# What Does a Nanobody Need to Hold This Isochorismatase?

How does a small antibody domain grip a surface that is greasy in the middle and dotted with acid at the edges? The oily part calls for side chains that shed water, while the acids and small polar groups call for partners that can hydrogen-bond or carry the opposite charge. A residue suited to one may be wasted on the other.

The target is an isochorismatase from Actinomycetes, and the stretch shown may be only one domain of it.

Target sequence: MDDIPTSLDQLIDQIRETLGSPNEPLAADDDLFTAGLDSIRLMHLTDRWAQAGATVDPMALLDEPTPAGFWDALQGASKTT

The binder is a nanobody, a single antibody domain of 120 residues.

Starting nanobody: EVQLAESGGGLVEPGGSLRLSCAASGRGASPYILGWGRQAPGKQRELVATITLRGKANYVDSVKGRFTISRDNAKNTVYLQMNSLKPEDTAVYYCNAIFLSDDGAFGFSWGQGTQVTVSS

Predicted complex (target, then binder):
Amino acid sequence: MDDIPTSLDQLIDQIRETLGSPNEPLAADDDLFTAGLDSIRLMHLTDRWAQAGATVDPMALLDEPTPAGFWDALQGASKTT
Amino acid sequence: EVQLAESGGGLVEPGGSLRLSCAASGRGASPYILGWGRQAPGKQRELVATITLRGKANYVDSVKGRFTISRDNAKNTVYLQMNSLKPEDTAVYYCNAIFLSDDGAFGFSWGQGTQVTVSS
Repeated sequence: MDDIPTSLDQLIDQIRETLGSPNEPLAADDDLFTAGLDSIRLMHLTDRWAQAGATVDPMALLDEPTPAGFWDALQGASKTT
Repeated sequence: EVQLAESGGGLVEPGGSLRLSCAASGRGASPYILGWGRQAPGKQRELVATITLRGKANYVDSVKGRFTISRDNAKNTVYLQMNSLKPEDTAVYYCNAIFLSDDGAFGFSWGQGTQVTVSS
């Protein structure tokens, strides 16, 4: 099972699932914390990526907390297995 | 260990204004994101405005154009200017900090809350 998104759209779907709002619109530049992302959900999301072999810089996630910013952080992620 | 101290709540008539302040202090972290959440009676607490360290502000739709968040990084203080207040804005308002703890985990801290009541 591959938990690392391969597109921005797939990442947005994963984030909506994590928020528990799979049918609500989420734009690439929407702020995720005001959309309901809390520390528990954020940690689950990053743990999911890390267990699948992608380690993101947590500072990059906080510098731009949007789906586009998370996608950029994933593109720069350390890929170790 | 980010400590948050809110002030500025009170009772105001509809259409009125209030300014909330929150000083962030503590060892080991500068908060990356400061914000304000609110909890109305019978509802879950939710963020309504955030501001990044670089000064980018974000708002939920229900407060856009009426609320303005700002921060003073020299004082580690965040402000919420609330204009055109409505009875629906009645809630306990909590200061929020989002940071990285010493072990690299994400941390969220909330203040004690300050009551804002909008009533005629």

Structures and outcomes here are all computed: each effect is a structure prediction model's judgement of the interface, and no experiment has confirmed any of them. Residues are numbered sequentially along each chain, not by an antibody scheme.

On the target, F33, L42, M43, P58, M59, L62 and P65 form the greasy ground, with D31, D38, D63, S39, T34 and T46 as polar neighbors. Each mutant below changes the working design, which is the best one so far.

## 1. Y32K/I98W/F108K

What happens when two aromatic residues become lysines and an isoleucine becomes tryptophan? In the starting nanobody, Y32 in CDR1 rests on the target's M59 and L62. In CDR3, I98 lies against F33, and F108 touches F33, D38 and S39.

Computed binding goes down sharply, and the starting design stays in place. The model settles on no trustworthy arrangement, so there are no new contacts to read. Placing two charged lysines where aromatic rings met greasy residues is a likely problem, but the three substitutions are not separated.

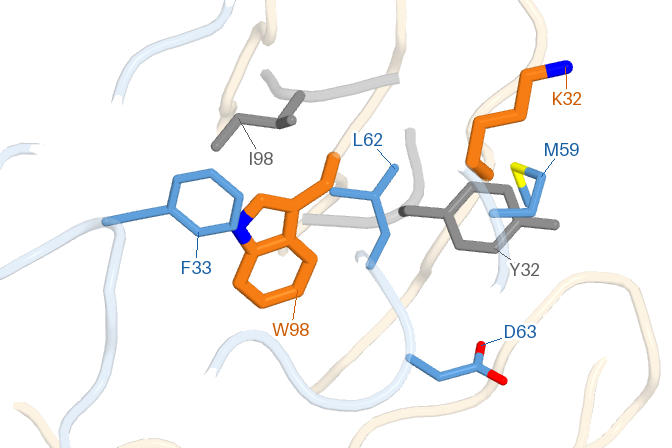
Close-up of Y32K and I98W, with old side chains gray, new ones orange and the target's F33, M59, L62 and D63 blue. The close-ups each come from a single predicted structure, whose polar contacts are dashed; the text follows the consensus of the predictions, so the two can differ.

## 2. F106E

Can the CDR3 residue F106 give way to a glutamate? Its ring sits in the greasy center, against the target's L42, M43, T46, P58 and L62.

This mutant is a far poorer predicted binder, and the working design is unchanged. Again no reliable pose emerges. With only one substitution, the loss belongs to F106E itself, probably because a negative charge is costly to bury among oily side chains.

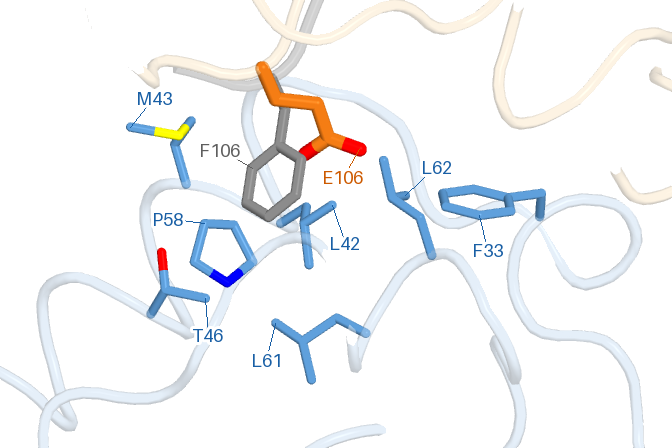
Close-up of F106E, laid onto the earlier design's pose, with the target's F33, L42, M43, T46, P58, L61 and L62.

## 3. Y32S/N58S/G107M

What if two contact residues shrink to serine while a glycine grows? Y32 covers M59 and L62, N58 in CDR2 hydrogen-bonds to D31 and rests on it, and G107 in CDR3 has no steady contact with the target.

Computed binding goes up, so all three substitutions are carried forward. S32 keeps only L62, S58 still rests on D31 without the hydrogen bond, and M107 gains no steady contact. The contacts listed shrink rather than grow, so they do not explain the gain.

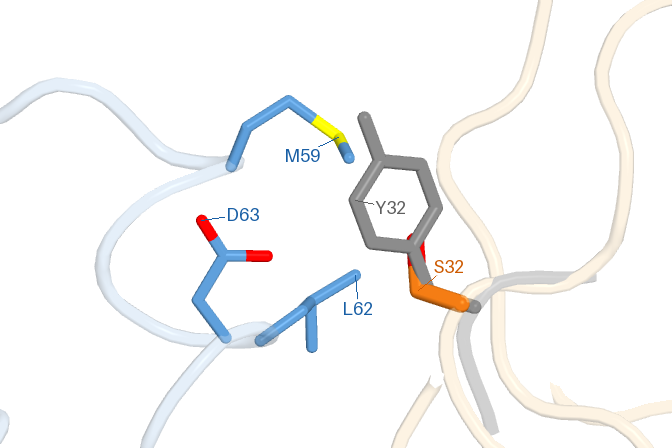
Close-up of Y32S, with the target's M59, L62 and D63.

## 4. F108E

Is an acid acceptable at position 108, near the target's own D38? F108 lies against F33, D38 and S39, at the rim of the greasy patch.

The mutant is a better predicted binder and becomes the working design. E108 gives up F33 and D38 but hydrogen-bonds to both the side chain and the backbone of S39. A polar side chain probably suits this serine better than an oily ring does.

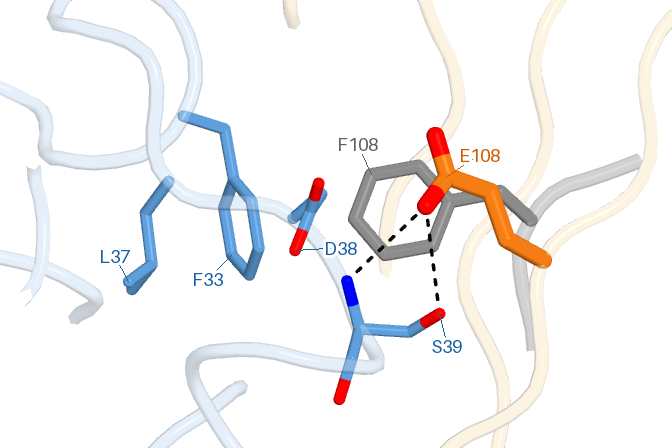
Close-up of F108E, with the target's F33, L37, D38 and S39.

## 5. R54K

Does it matter which positive residue sits at position 54? R54 in CDR2 only grazes the target's D63.

Computed binding holds about level, and R54 is kept. K54 makes no steady contact with the target. Because the arginine was hardly engaged to begin with, there was probably little to lose.

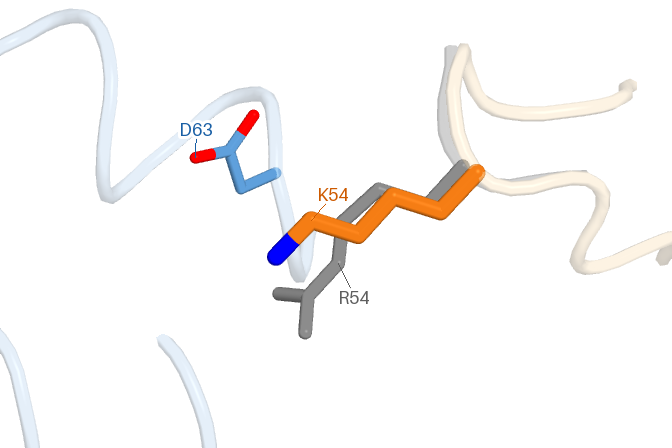
Close-up of R54K, with the target's D63.

## 6. F99Y/M107G/E108S

How much of CDR3's outer stretch can change at once? F99 brushes L62, M107 brushes S39, and E108 holds S39 through its hydrogen bonds.

The mutant is neither a better nor a poorer predicted binder to any clear degree, so it is not adopted. Y99 and G107 keep their slight touches, S108 loses both hydrogen bonds, and L100 lets go of L62. Those losses would suggest a decline, and the contacts do not show what offsets them.

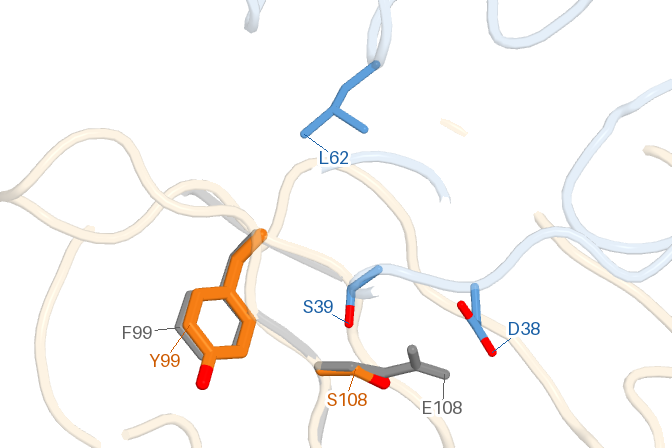
Close-up of F99Y and E108S, with the target's D38, S39 and L62.

## 7. T50I/R54K/E108F

What if position 108 returns to phenylalanine while CDR2 turns oilier? T50 hydrogen-bonds to D31 and rests on T34, R54 grazes D63, and E108 is bonded to S39.

Computed binding goes down, and the working design stands. F108 recovers F33, D38 and S39, and L47 gains T34. But I50 merely rests on D31, K54 touches nothing steadily, and F106 loses S39 and T46. Isoleucine's side chain cannot hydrogen-bond to D31, which may contribute, though the substitutions act together.

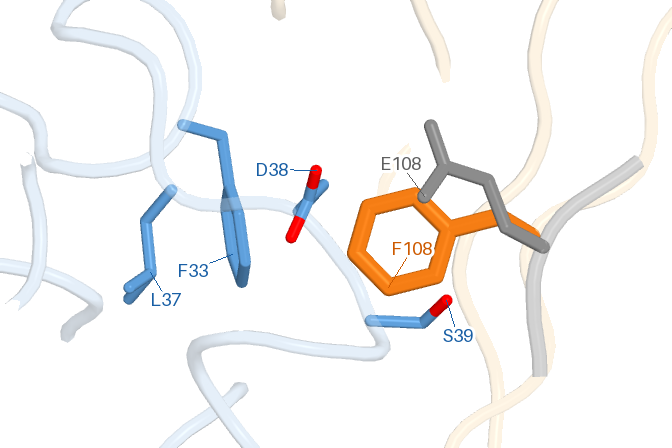
Close-up of E108F, with the target's F33, L37, D38 and S39.

## 8. T50E/S58L/F106W

Could a larger ring serve at position 106, alongside an acid at 50 and a leucine at 58? F106 spans S39, L42, M43, T46, P58 and L62, T50 bonds to D31, and S58 rests on D31.

This is a far poorer predicted binder, and nothing is carried forward. The nanobody sits differently on the target: W106 reaches only M43 and P58, E50 meets F33 and S39, and L58 lies on F33, L62 and P65. Tryptophan's extra bulk may not fit the original pocket, but the shared changes leave this uncertain.

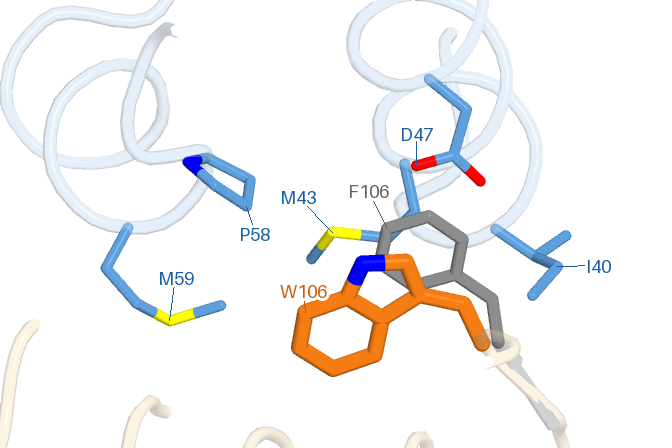
Close-up of F106W, with the old binder laid onto the new pose and the target's I40, M43, D47, P58 and M59.

## 9. S32F/L100Q/A105G

Can an aromatic ring at position 32 make up for a polar residue at 100? S32 touches L62, L100 lies on P58, M59 and L62, and A105 grazes M43.

Computed binding drops, so the working design remains. F32 does cover P58, M59 and L62, but Q100 only grazes P58 and G105 has no steady contact. New contacts appear in CDR2, including a salt bridge from K56 to E64, while T50 loses its bond to D31. Polar glutamine is a plausible weak point on this oily ground, though it is not isolated here.

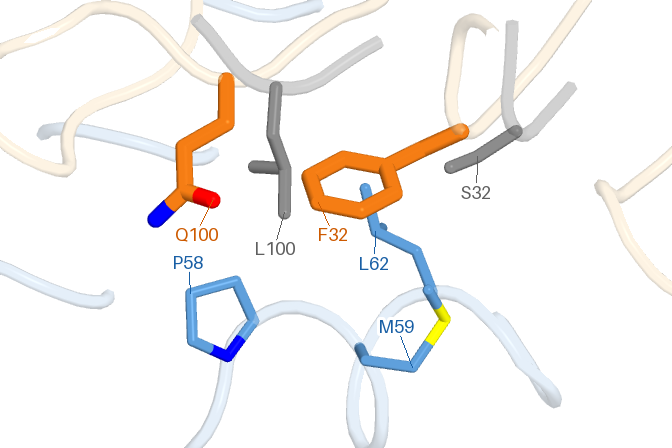
Close-up of S32F and L100Q, with the target's P58, M59 and L62.

## 10. T50E

What does an acid do at position 50 on its own? T50 hydrogen-bonds to D31 and rests on T34.

The mutant is a poorer predicted binder, and T50 stays. E50 touches D31, F33 and T34, and S58 gains a hydrogen bond to D31, yet the new negative charge now sits close to the negative D31. Repulsion between the two is the likely cost.

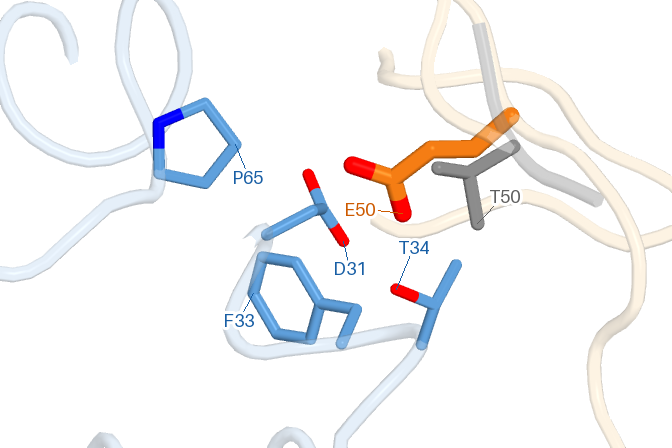
Close-up of T50E, with the target's D31, F33, T34 and P65.

## 11. T52I/R54H/F106M

Can a flexible methionine replace the ring at position 106, with two CDR2 substitutions beside it? T52 lies on P65, R54 grazes D63, and F106 covers its wide patch from S39 to L62.

Computed binding falls a long way, and the working design is kept. I52 still meets P65 and H54 still grazes D63, but M106 keeps only L42 and L62. E108 also loses its bond to the S39 backbone. Methionine is oily but not aromatic, and that may account for the thinner coverage.

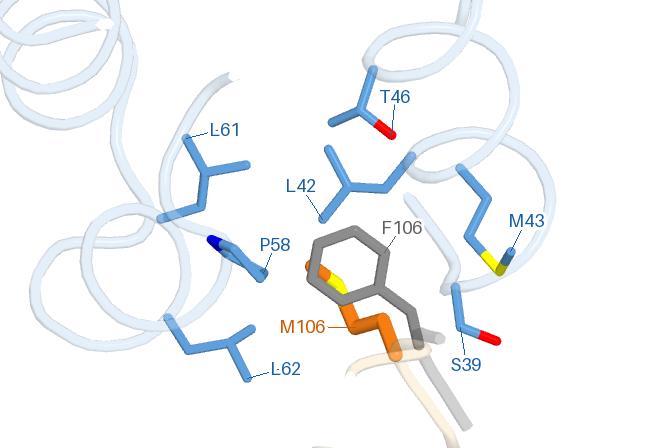
Close-up of F106M, with the target's S39, L42, M43, T46, P58, L61 and L62.

## 12. S32V/I98K/F106M

Does methionine fare differently at 106 when valine sits at 32 and lysine at 98? S32 touches L62, I98 lies on F33 and L62, and F106 fills the center.

This too is a poorer predicted binder, and it is set aside. V32 adds M59, but K98 keeps only F33, and M106 holds S39, L42 and L62 while losing M43, T46 and P58. The hydrogen bonds from T50 to D31 and from E108 to the S39 backbone also go. A charged lysine suits oily neighbors poorly, though its share of the loss is unknown.

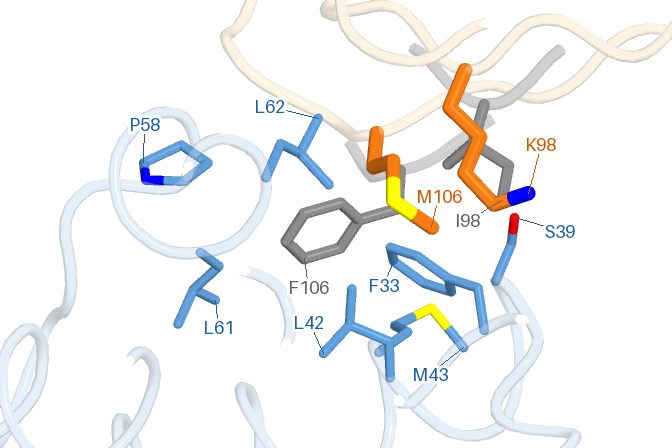
Close-up of I98K and F106M, with the target's F33, S39, L42, M43, P58, L61 and L62.

## 13. L100Q

And glutamine at position 100, with nothing else altered? L100 rests on P58, M59 and L62.

Computed binding goes down, so L100 stays. Q100 keeps P58 but loses M59 and L62. A polar side chain is probably a poor match for these greasy partners.

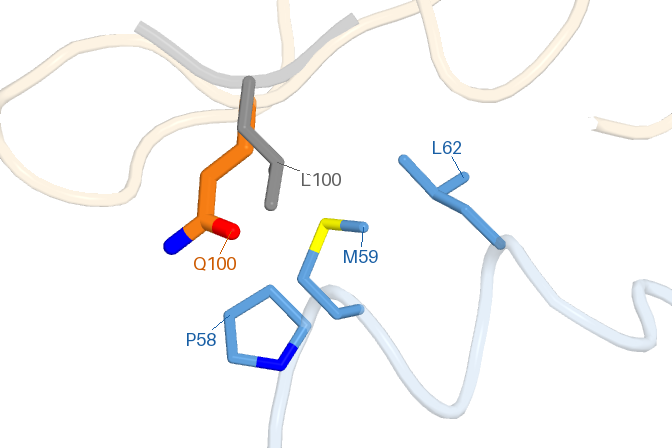
Close-up of L100Q, with the target's P58, M59 and L62.

## 14. R54I/M107A/E108N

Will a shorter, uncharged polar residue do at position 108? E108 hydrogen-bonds to S39, M107 grazes the same serine, and R54 grazes D63.

The answer is a poorer predicted binder, and the working design does not change. I54 and A107 keep their slight touches, but N108 loses both hydrogen bonds and only brushes S39. Asparagine may be too short, yet the even shorter S108 came with no clear loss in its own group, so the cause stays open.

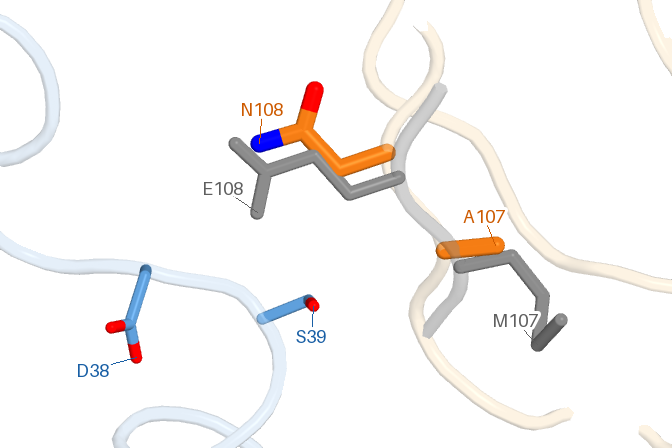
Close-up of M107A and E108N, with the target's D38 and S39.

## 15. D103F/M107S/E108Q

What if position 108 keeps its length but sheds its charge? E108 is bonded to S39, M107 grazes S39, and D103, also in CDR3, has no steady contact with the target.

Computed binding goes up, and all three substitutions enter the working design. Q108 rests on D38 and S39 and keeps a hydrogen bond to the S39 backbone. F103 still lacks a steady contact, S107 grazes S39, and L100 loses L62. Removing a negative charge beside D38 may help, but the gain belongs to the group.

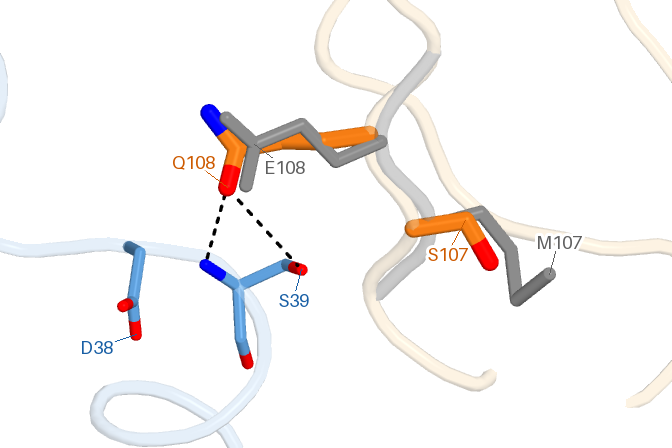
Close-up of M107S and E108Q, with the target's D38 and S39.

## 16. T50Y/I98Y/Q108Y

Would three tyrosines, each both aromatic and polar, strengthen the edges? T50 bonds to D31, I98 lies on F33, and Q108 holds D38 and S39.

The mutant is a far poorer predicted binder and is dropped. No dependable pose results. Three bulky rings at once may crowd the interface, but nothing shows which one matters most.

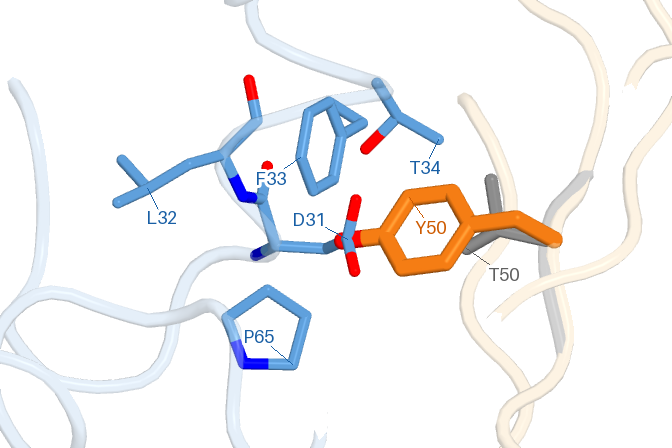
Close-up of T50Y, laid onto the earlier design's pose, with the target's D31, L32, F33, T34 and P65.

## 17. R54K/F106Q/Q108H

Can the center tolerate a polar residue that has no charge? F106 covers S39, L42, M43, T46, P58 and L62. R54 now forms a salt bridge with D63, and Q108 holds D38 and S39.

Computed binding collapses, leaving the working design as it was. The model offers no pose worth reading. Glutamine is polar where the surroundings are mostly oily, a likely contributor among three.

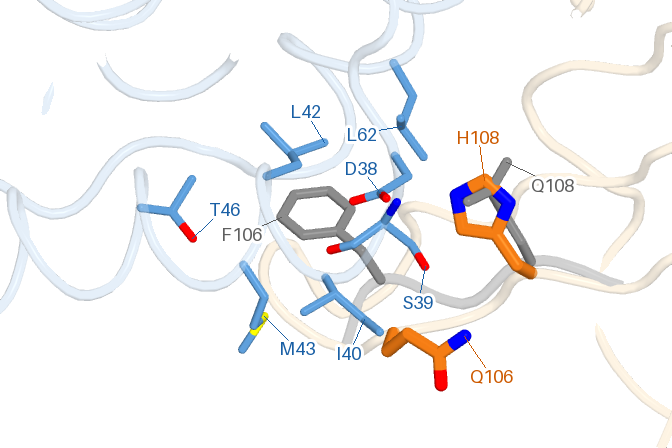
Close-up of F106Q and Q108H, laid onto the earlier design's pose, with the target's D38, S39, I40, L42, M43, T46 and L62.

## 18. F99I/L100I/F106D

What about a short acid at 106, with isoleucines at 99 and 100? F99 grazes L62, L100 rests on P58 and M59, and F106 occupies the center.

This is a much poorer predicted binder, and it is not carried forward. Once more there is no believable pose. Aspartate brings charge into the greasy center, which probably hurts, although the isoleucines may add to the damage.

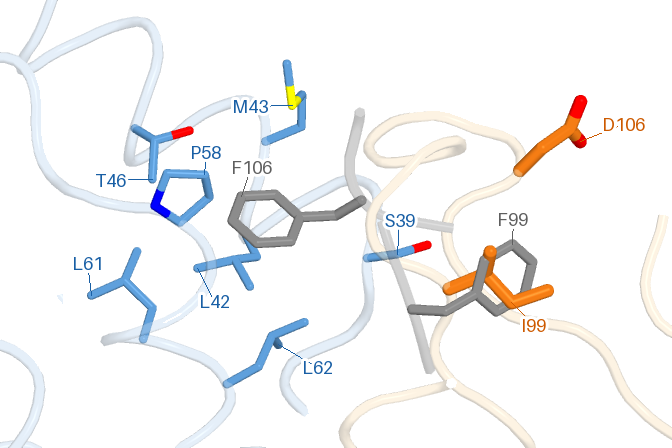
Close-up of F99I and F106D, laid onto the earlier design's pose, with the target's S39, L42, M43, T46, P58, L61 and L62.

## 19. A105L

Does a larger oily residue at position 105 find useful ground? A105 in CDR3 only grazes M43.

Computed binding is essentially unchanged, so A105 is retained. L105 does rest firmly on M43, but that added oily contact brings no clear predicted benefit.

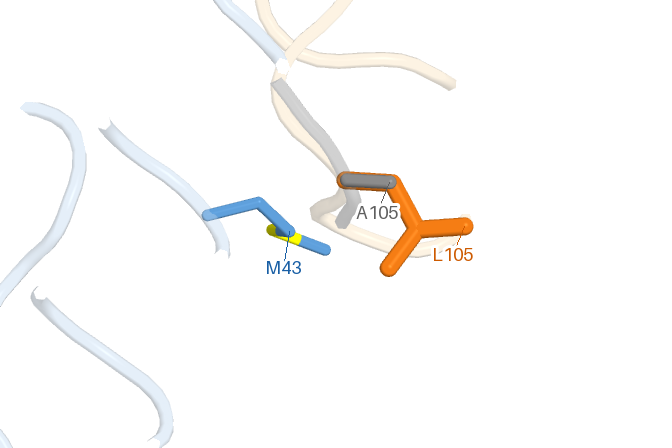
Close-up of A105L, with the target's M43.

## Which design stands at the end?

The best design is the one reached with D103F/M107S/E108Q. Relative to the start it carries Y32S/N58S/D103F/G107S/F108Q, and its computed binding is far better, with moderate confidence in the predicted interface.

Final nanobody: EVQLAESGGGLVEPGGSLRLSCAASGRGASPSILGWGRQAPGKQRELVATITLRGKASYVDSVKGRFTISRDNAKNTVYLQMNSLKPEDTAVYYCNAIFLSDFGAFSQSWGQGTQVTVSS

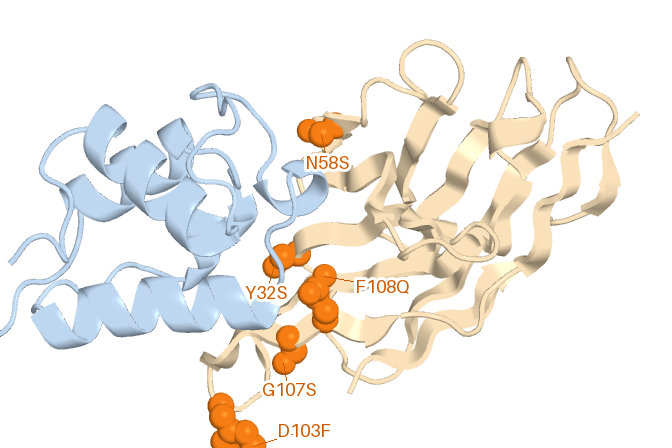
The whole final complex, with the target pale blue, the binder pale orange and the side chains that differ from the start shown as orange spheres.

## What does this target want from a binder?

Above all, the predictions favor an aromatic, oily residue at the center. F106 meets L42, M43, P58 and L62, and no replacement matches it. Glutamate fails on its own; tryptophan, methionine, glutamine and aspartate fail only in company, so their individual costs are less certain.

Beside it, they favor leucine at 100, facing P58 and M59, since glutamine alone weakens the prediction. I33, L47 and I98 add oily contacts around F33. The first two are never varied, and changes at 98 appear only within losing groups.

At the rim, the predictions favor a polar residue at 108 that can reach S39. Glutamate alone improves on phenylalanine, and glutamine arrives with a further gain. Serine holds level in a group, so the hydrogen bonds may not be the whole story.

Near D31, a small neutral residue that can hydrogen-bond, such as T50, looks suitable, and an acid is best avoided. Near D63, a positive residue is reasonable, with arginine and lysine predicted about equal when first compared. Serines at 32 and 58 belong to a winning group, but their separate value is unknown.